Designing a minibinder against a DUF4280 domain-containing protein

The target is a DUF4280 domain-containing protein from Eubacteriales.

Target sequence: MSERIQVFDGFCLTCTMGSSRSCICVPSSHGVSISGKNQATVMDCKSGTNIPPFGTCRKEDPQKPCSPVILTPWLIDDKNYTINNEPVLFTTSILSCACGGIIRIKGKS

Starting binder sequence: GSEEEDEDDYAFRNFQNIVKQLLILIAAAAGGDEEFFLEFQEKLYKMDDKKDIAEFLEDKVEEYEDEFDEDEKEAVKRIIDLLKRFVEKQ

No experiment stands behind the structures or binding outcomes described here; all are computed predictions.

1. Does the swap Gln21→His, in the binder's first helix, loosen its hold on the target? No, the predicted hold becomes firmer. Glutamine lies against the target's Thr72 and Leu75 and hydrogen-bonds to Ser96 and the Pro73 backbone. Histidine keeps these partners, adds a bond to the Leu75 backbone and nestles against Leu95 and Ser96. Its flat, polar ring probably fills the site better while still satisfying the polar groups there. This variant becomes the parent sequence, on which further swaps are made.

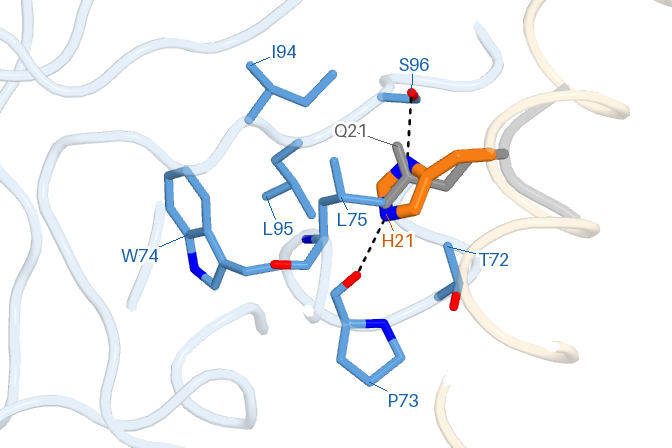
Gln21→His beside target Thr72, Pro73, Leu75, Leu95 and Ser96, with the old side chain gray, the new one orange and target residues blue. Throughout, dashed lines are the polar contacts of just the one model drawn; the text counts only contacts that most of the models share.

2. What would you expect Glu7→Pro, in a binder loop, to do to binding, if anything? Next to nothing, by the prediction. Neither residue makes lasting contact with the target, and a loop near the chain's start can probably accommodate proline's rigid backbone. The parent sequence stays.

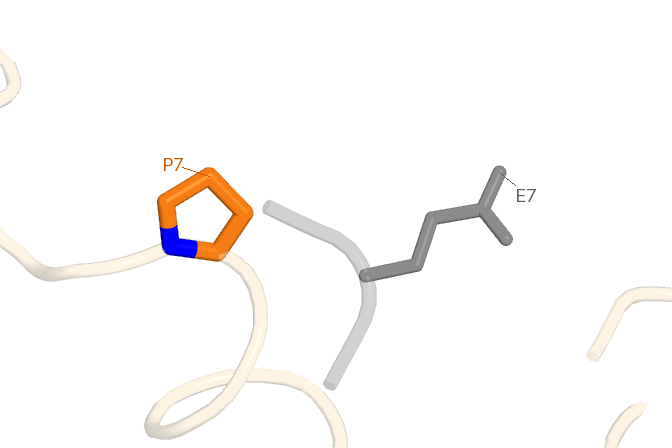
Glu7→Pro, with the old binder laid onto the new pose and no target residue close enough to draw.

3. Is the Phe86→Glu variant predicted to bind more strongly? No, it appears to bind more weakly. Phenylalanine, in the binder's fourth helix, rests against the target's Asp78, whereas glutamate finds no stable partner. Losing the ring and bringing a negative charge near an aspartate are both plausible costs. The swap is dropped.

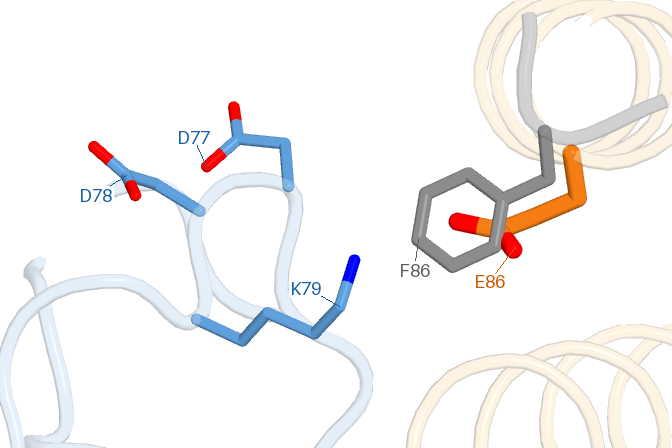
Phe86→Glu near target Asp77, Asp78 and Lys79.

4. What do Arg13→Phe, Arg78→Trp and Phe86→Met together do to binding? They impair it in the model. In the first helix, binder position 13 trades a salt bridge with the target's Glu86 and a bond to its Asn85 backbone for contact with Ile76 and Lys79. In the fourth, tryptophan covers the target's Leu75, Ile76, Asp77 and Ile94 but loses arginine's bond to the Thr92 backbone, and methionine lets go of Asp78. The binder also shifts, suggesting that extra nonpolar surface may not replace the bonds that position it. None is kept.

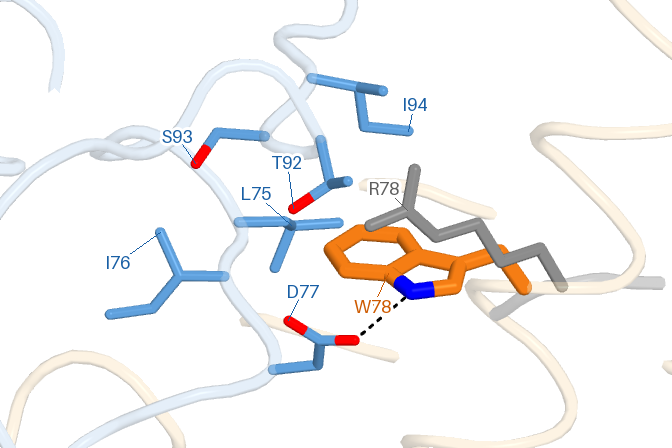
Arg78→Trp among target Leu75, Ile76, Asp77, Thr92 and Ile94.

5. Do Asp71→Glu, Ala75→Gly and Arg85→Phe, all in the fourth helix, reduce the binder's hold? Yes, the predicted hold is greatly reduced. Glutamate still meets the target's Thr16, but phenylalanine forfeits a salt bridge with its Asp78. Glycine, like alanine, only grazes the target's Ile94 and Ile102, and its flexibility may destabilize the helix. These possible costs cannot be separated, and the parent sequence stands.

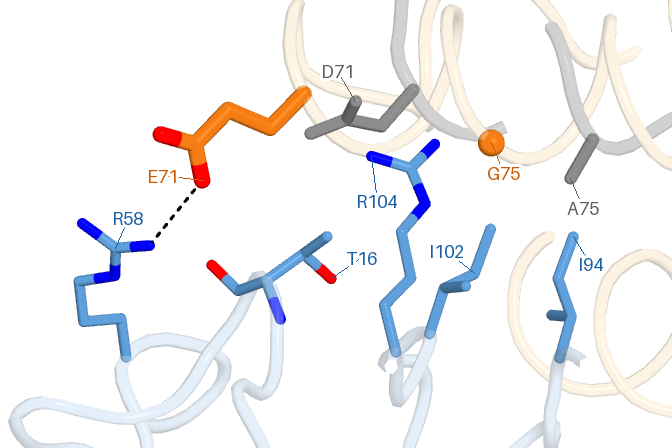
Asp71→Glu and Ala75→Gly with target Thr16, Ile94, Ile102 and Arg104.

6. What would you expect from Glu3→Leu, Tyr10→Pro and Glu72→Gln? They are predicted to strengthen binding. In the fourth helix, Glu72 only brushes the target's Lys59 and Ile102, while glutamine, whose amide can donate a hydrogen bond, engages the target's Gly100 backbone. Binder position 3, in a loop, has no lasting contact either way, and proline gives up tyrosine's faint contacts in the first helix. The new bond is a plausible cause, though no swap is tested alone. All three enter the parent sequence.

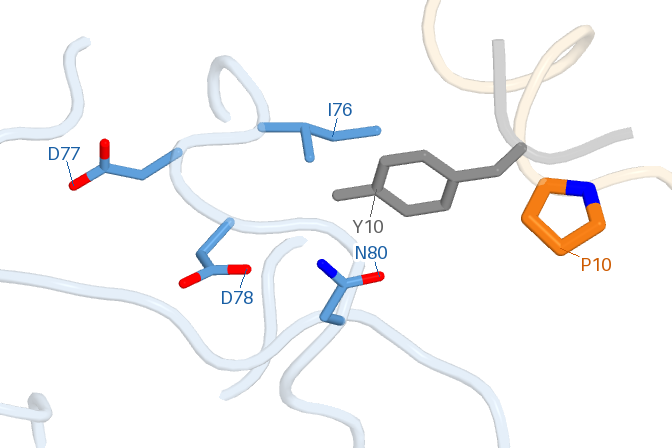
Tyr10→Pro near target Ile76, Asp77, Asp78 and Asn80.

7. Is the Glu74→Ala variant predicted to bind more strongly? No, it appears comparable. Alanine removes a salt bridge from the binder's fourth helix to the target's Arg104 and puts nothing in its place. That pairing seems to be worth little, perhaps because water competes for both charges. The binder keeps Glu74.

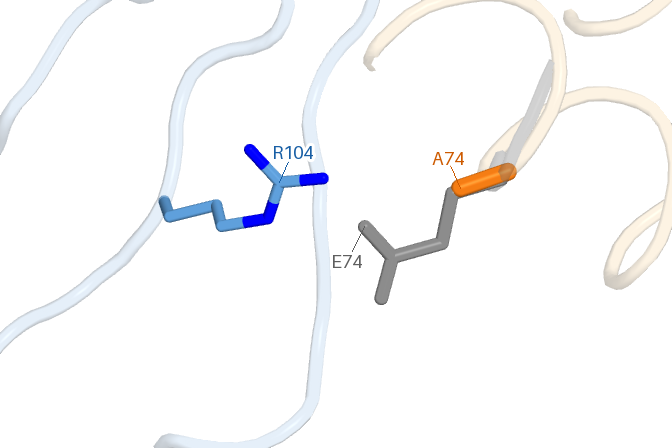
Glu74→Ala beside target Arg104.

8. How do Asn14→Gln, Asn17→Lys and Leu25→Val, all in the first helix, affect binding? They severely impair predicted binding. The binder's Asn17 hydrogen-bonds to the target's Thr72 and the backbone of Pro73, Trp74 and Ile76; lysine merely leans on Leu75. Valine retains the target's Ile102 but no longer reaches Ser96, while glutamine gains a bond to the Ile76 backbone. Losing the short amide's network at position 17 is probably the main cost. The set is discarded.

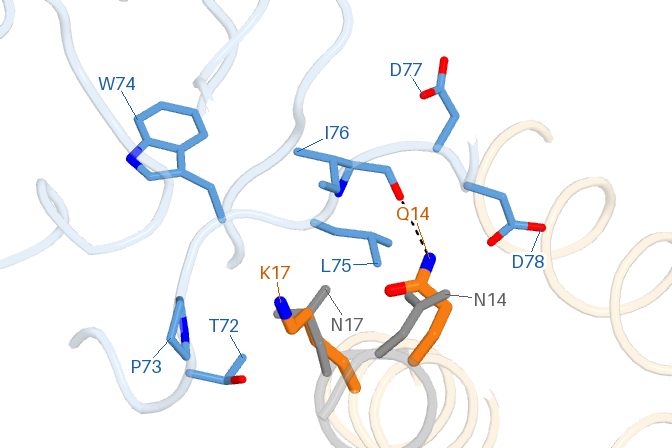
Asn17→Lys and Asn14→Gln along the target stretch from Thr72 to Asp78.

9. Do Phe37→Trp, Asp71→Ile and Glu74→Ala weaken the hold? Yes, the computed hold is weaker. Tryptophan, in the second helix, loses phenylalanine's contact with the target's Leu71. Isoleucine touches the target's Thr16 and Ile102, but neither binder position 71 nor 74 now pairs with its Arg104, and the binder's Asn17 loses backbone bonds. Since Glu74→Ala alone is neutral, the other swaps or the combination probably account for the decline. The parent sequence is unchanged.

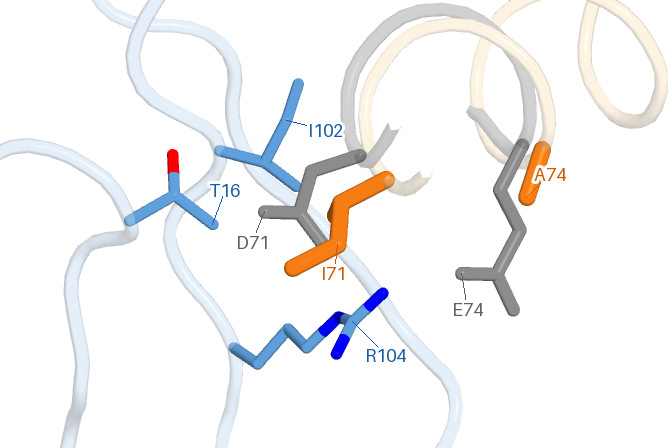
Asp71→Ile and Glu74→Ala with target Thr16, Ile102 and Arg104.

10. What, if anything, should Asn14→Tyr, Leu25→Ile and Lys60→Leu do to binding? They strengthen it, according to the prediction. Where asparagine hardly reaches the target, tyrosine lies across its Leu75 and Ile76 and hydrogen-bonds to the Ile76 backbone. Isoleucine keeps the target's Ile102 while releasing Ser96, and binder position 60, in the third helix, stays out of the interface. An aromatic ring covering nonpolar side chains is the likeliest explanation, although the round does not isolate it. All three are carried forward.

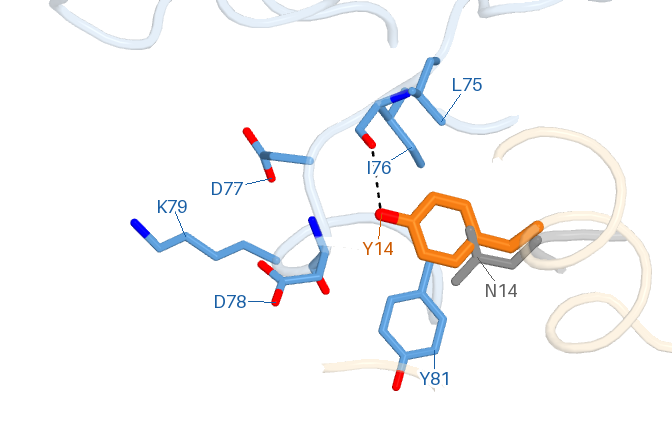
Asn14→Tyr near target Leu75, Ile76, Asp77 and Lys79.

11. Is the Ala11→Glu variant predicted to bind more strongly? No, it looks much the same. Neither side chain at this first-helix position engages the target. The binder's Tyr14 picks up a bond to the target's Asp77 backbone without evident benefit, and the swap is not kept.

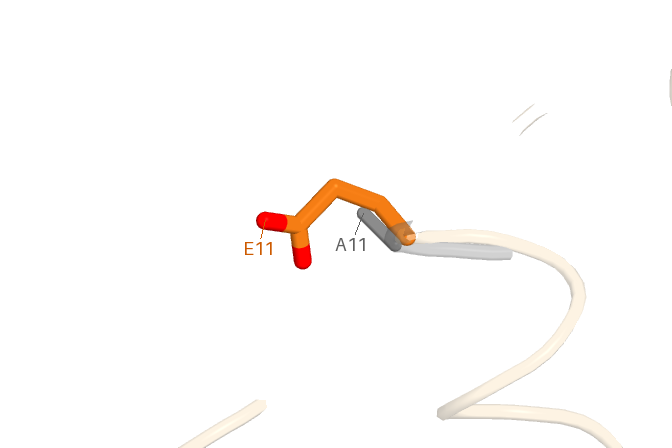
Ala11→Glu, with no target residue near enough to draw.

12. What does Lys20→Asp, in the first helix, do to binding? It leaves predicted binding essentially unchanged. Both side chains sit against the target's Thr72, and neither forms a salt bridge, which may be why reversing the charge matters so little. The parent sequence retains Lys20.

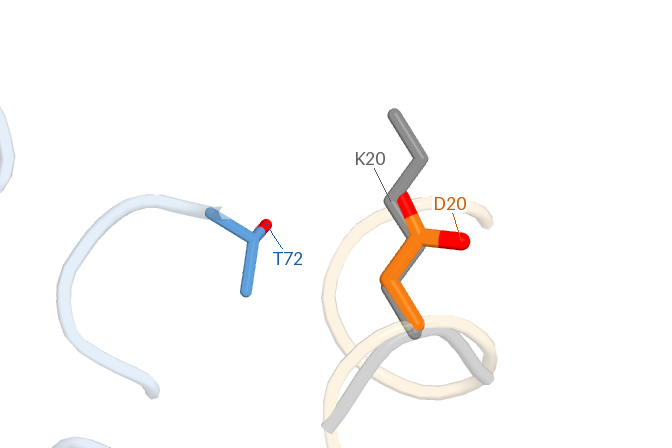
Lys20→Asp beside target Thr72.

13. Do Lys20→Val, Ile25→Phe and Phe86→Ser loosen the binder's grip? Yes, the modelled grip is far weaker. Valine still touches the target's Thr72, the new phenylalanine reaches Ile94 as well as Ile102, and binder position 86 has no persistent partner before or after. The contacts do not explain the drop. Crowding at position 25 or a less stable binder fold is possible. The swaps are set aside.

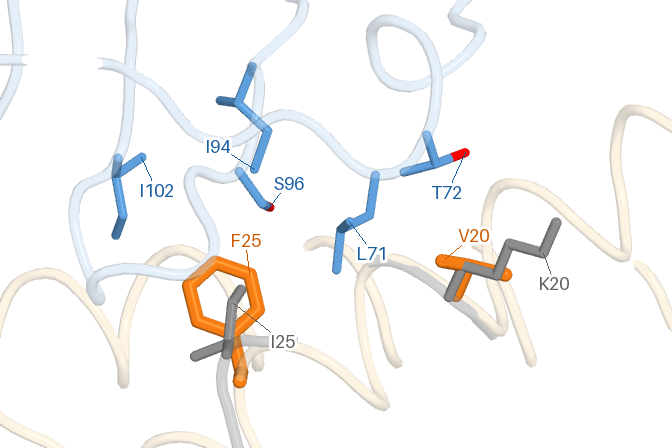
Ile25→Phe and Lys20→Val with target Leu71, Thr72, Ile94, Ser96 and Ile102.

14. What would you expect of Asn17→Gln, Ala75→Val and Arg78→Lys? They are predicted to weaken binding. Glutamine carries the same amide as asparagine on a longer arm, yet loses the bonds to the target's Thr72, Pro73 and Trp74. Lysine keeps arginine's charge but not its bond to the target's Thr92 backbone, while valine preserves contact with Ile102. Similar chemistry is apparently not enough when reach and geometry change. The parent sequence stays.

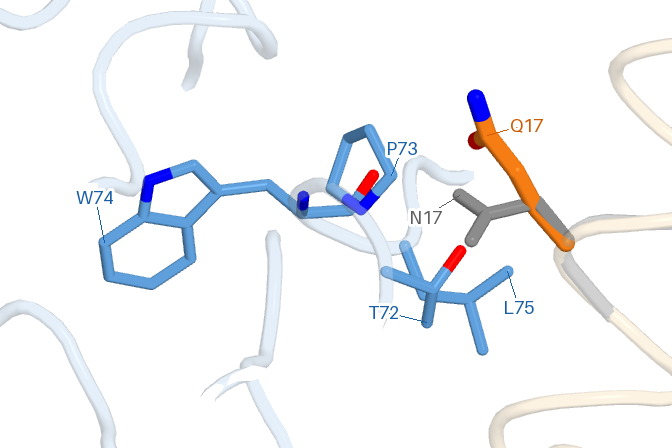
Asn17→Gln beside target Thr72, Pro73, Trp74 and Leu75.

15. Is a variant with Arg13→Gln, Ile18→Val and Arg85→Lys predicted to bind more strongly? No, it appears about equal. Glutamine loses a glancing contact with the target's Asn85, valine skims Leu75 much as isoleucine does, and lysine just reaches Asp78. These binder positions are peripheral in the current parent sequence, which probably explains their tolerance. None of the swaps is adopted.

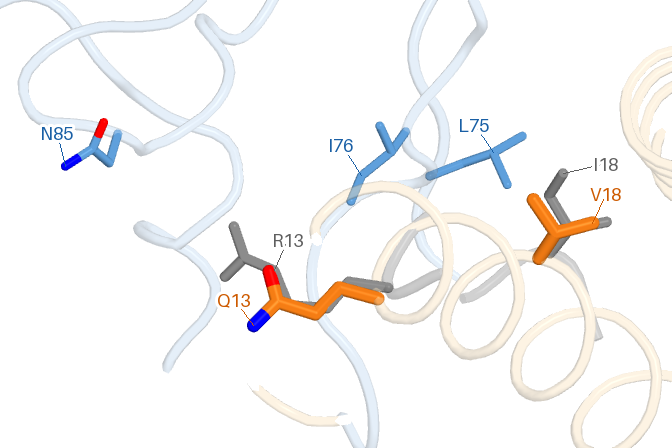
Arg13→Gln and Ile18→Val with target Leu75, Ile76 and Asn85.

16. What happens to binding with Tyr14→Glu, Ala28→Arg and Glu74→Arg? It is greatly impaired in the model. Glutamate forms a salt bridge with the target's Lys79 but surrenders tyrosine's cover of Leu75 and Ile76, along with its backbone bond. The binder's Arg74 faces the target's Arg104, turning attraction into likely repulsion. Its Arg28, in the first helix, bonds to the target's Cys99 backbone, which alanine scarcely approaches, but any gain seems outweighed. The set is dropped.

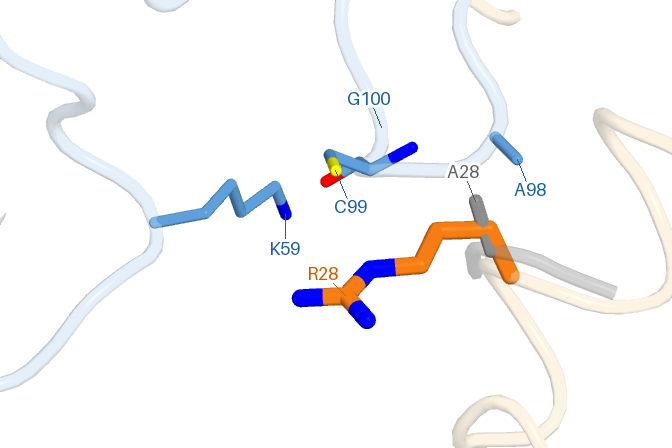
Ala28→Arg near target Lys59, Ala98, Cys99 and Gly100.

17. Do Tyr14→His, Ile24→Val and Asp71→Phe reduce the hold? No, the predicted hold is about the same. Histidine keeps a ring against the target's Ile76, though without tyrosine's backbone bond or Leu75 contact. Valine, in the first helix, retains the target's Leu71 and Ser96 and adds Ala98, and phenylalanine meets Thr16 as aspartate does. Small gains and losses may cancel. The parent sequence stands.

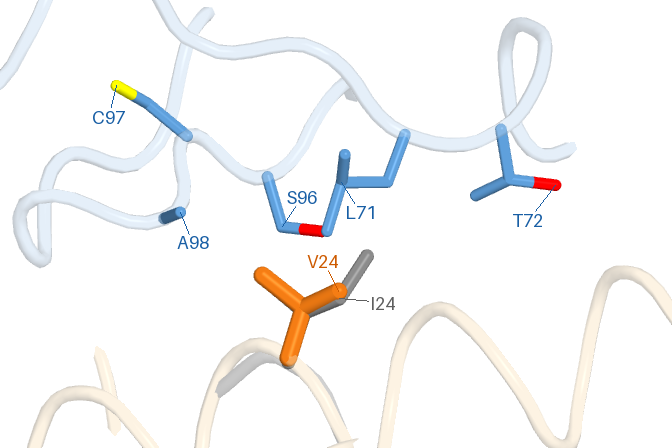
Ile24→Val among target Leu71, Thr72, Ser96, Cys97 and Ala98.

18. What might Asn17→Asp, Ile25→Thr and Arg85→Ile do to binding strength? They lower it, by the prediction. Charged aspartate cannot donate hydrogen bonds as asparagine does, and simply rests against the target's Pro73. Threonine exchanges nonpolar contact with the target's Ile102 for a bond to Ser96, and the new isoleucine meets Asp78. The losses at binder positions 17 and 25 probably outweigh these additions. Nothing is carried forward.

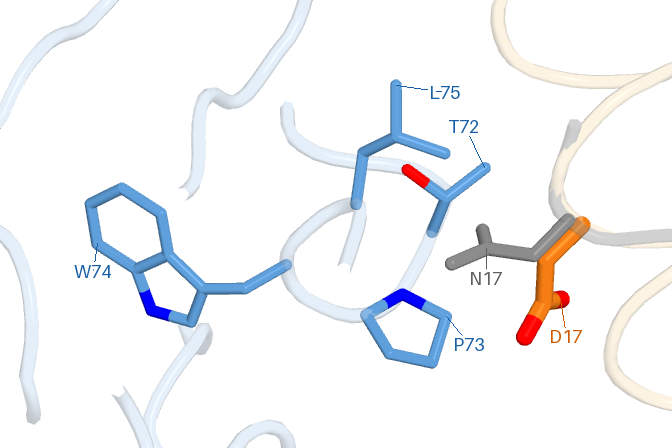
Asn17→Asp beside target Thr72, Pro73, Trp74 and Leu75.

19. Is a variant with Ile25→Asn, Ala28→Leu and Ala75→Trp predicted to bind more strongly? No, it appears to bind far more weakly. Asparagine leaves the target's Ile102 for a bond to Ser96, leucine meets Gly100, and tryptophan lies against Ile94 and Ile102. A polar residue beside this nonpolar patch may be costly, and tryptophan may be too bulky for alanine's place, but neither effect is isolated. The swaps are not kept.

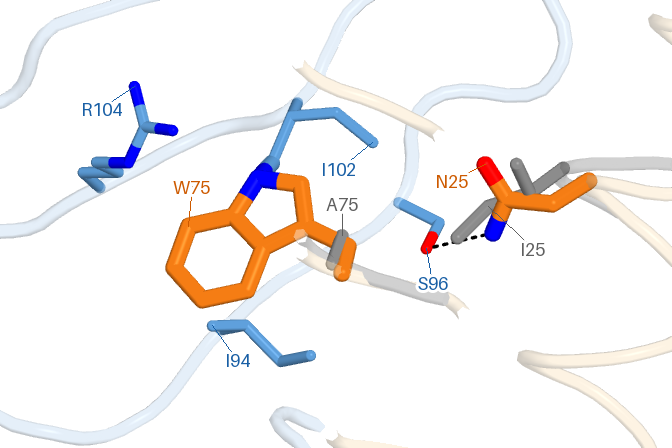
Ala75→Trp and Ile25→Asn with target Ile94, Ser96, Ile102 and Arg104.

The best design is the parent sequence from round 10, predicted to bind far better than the start, with a confidently modelled interface. It carries Glu3→Leu, Tyr10→Pro, Asn14→Tyr, Gln21→His, Leu25→Ile, Lys60→Leu and Glu72→Gln.

Final binder sequence: GSLEEDEDDPAFRYFQNIVKHLLIIIAAAAGGDEEFFLEFQEKLYKMDDKKDIAEFLEDLVEEYEDEFDEDQKEAVKRIIDLLKRFVEKQ

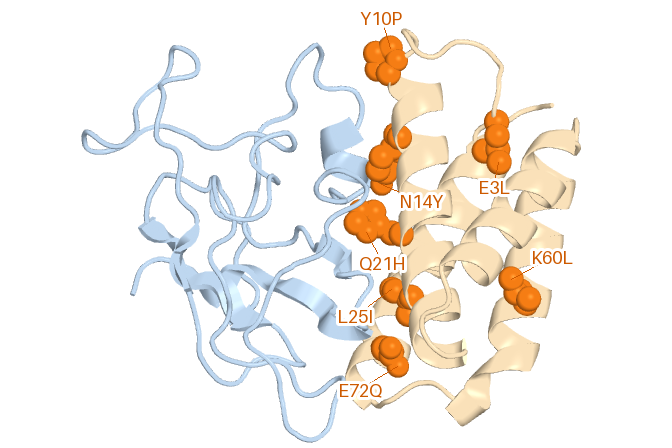
The whole final complex, with the target pale blue, the binder pale orange and side chains that differ from the start as orange spheres.

What, then, does this target want from a binder? The predictions favor a first helix that hydrogen-bonds to the target's loop from Thr72 to Ile76 while covering its nonpolar side chains. Histidine at binder position 21 has the clearest support, as the only lone swap to improve the design. Grouped swaps point to asparagine at 17 and an aromatic ring at 14, with tyrosine making the fuller contact. They also favor aliphatic residues at 24, against the target's Leu71 and Ser96, and at 25, where leucine or isoleucine meets its Ile102.

On the fourth helix, the favored design places small Ala75 against the target's Ile102, Arg78 at the target's Thr92 backbone, and nonpolar Ile79 and Leu82, neither of them varied, over the target's Leu75. The binder's Asp71 and Glu74 reach the target's Thr16 and Arg104 but seem more replaceable, as does its Lys20.

The predictions disfavor glutamate at binder position 86. With less certainty, because the swaps come in groups, they also disfavor replacing the binder's Asn17, Ala75 or Arg78, putting a polar, smaller or aromatic residue at 25, enlarging Ala28, or setting a positive charge opposite the target's Arg104.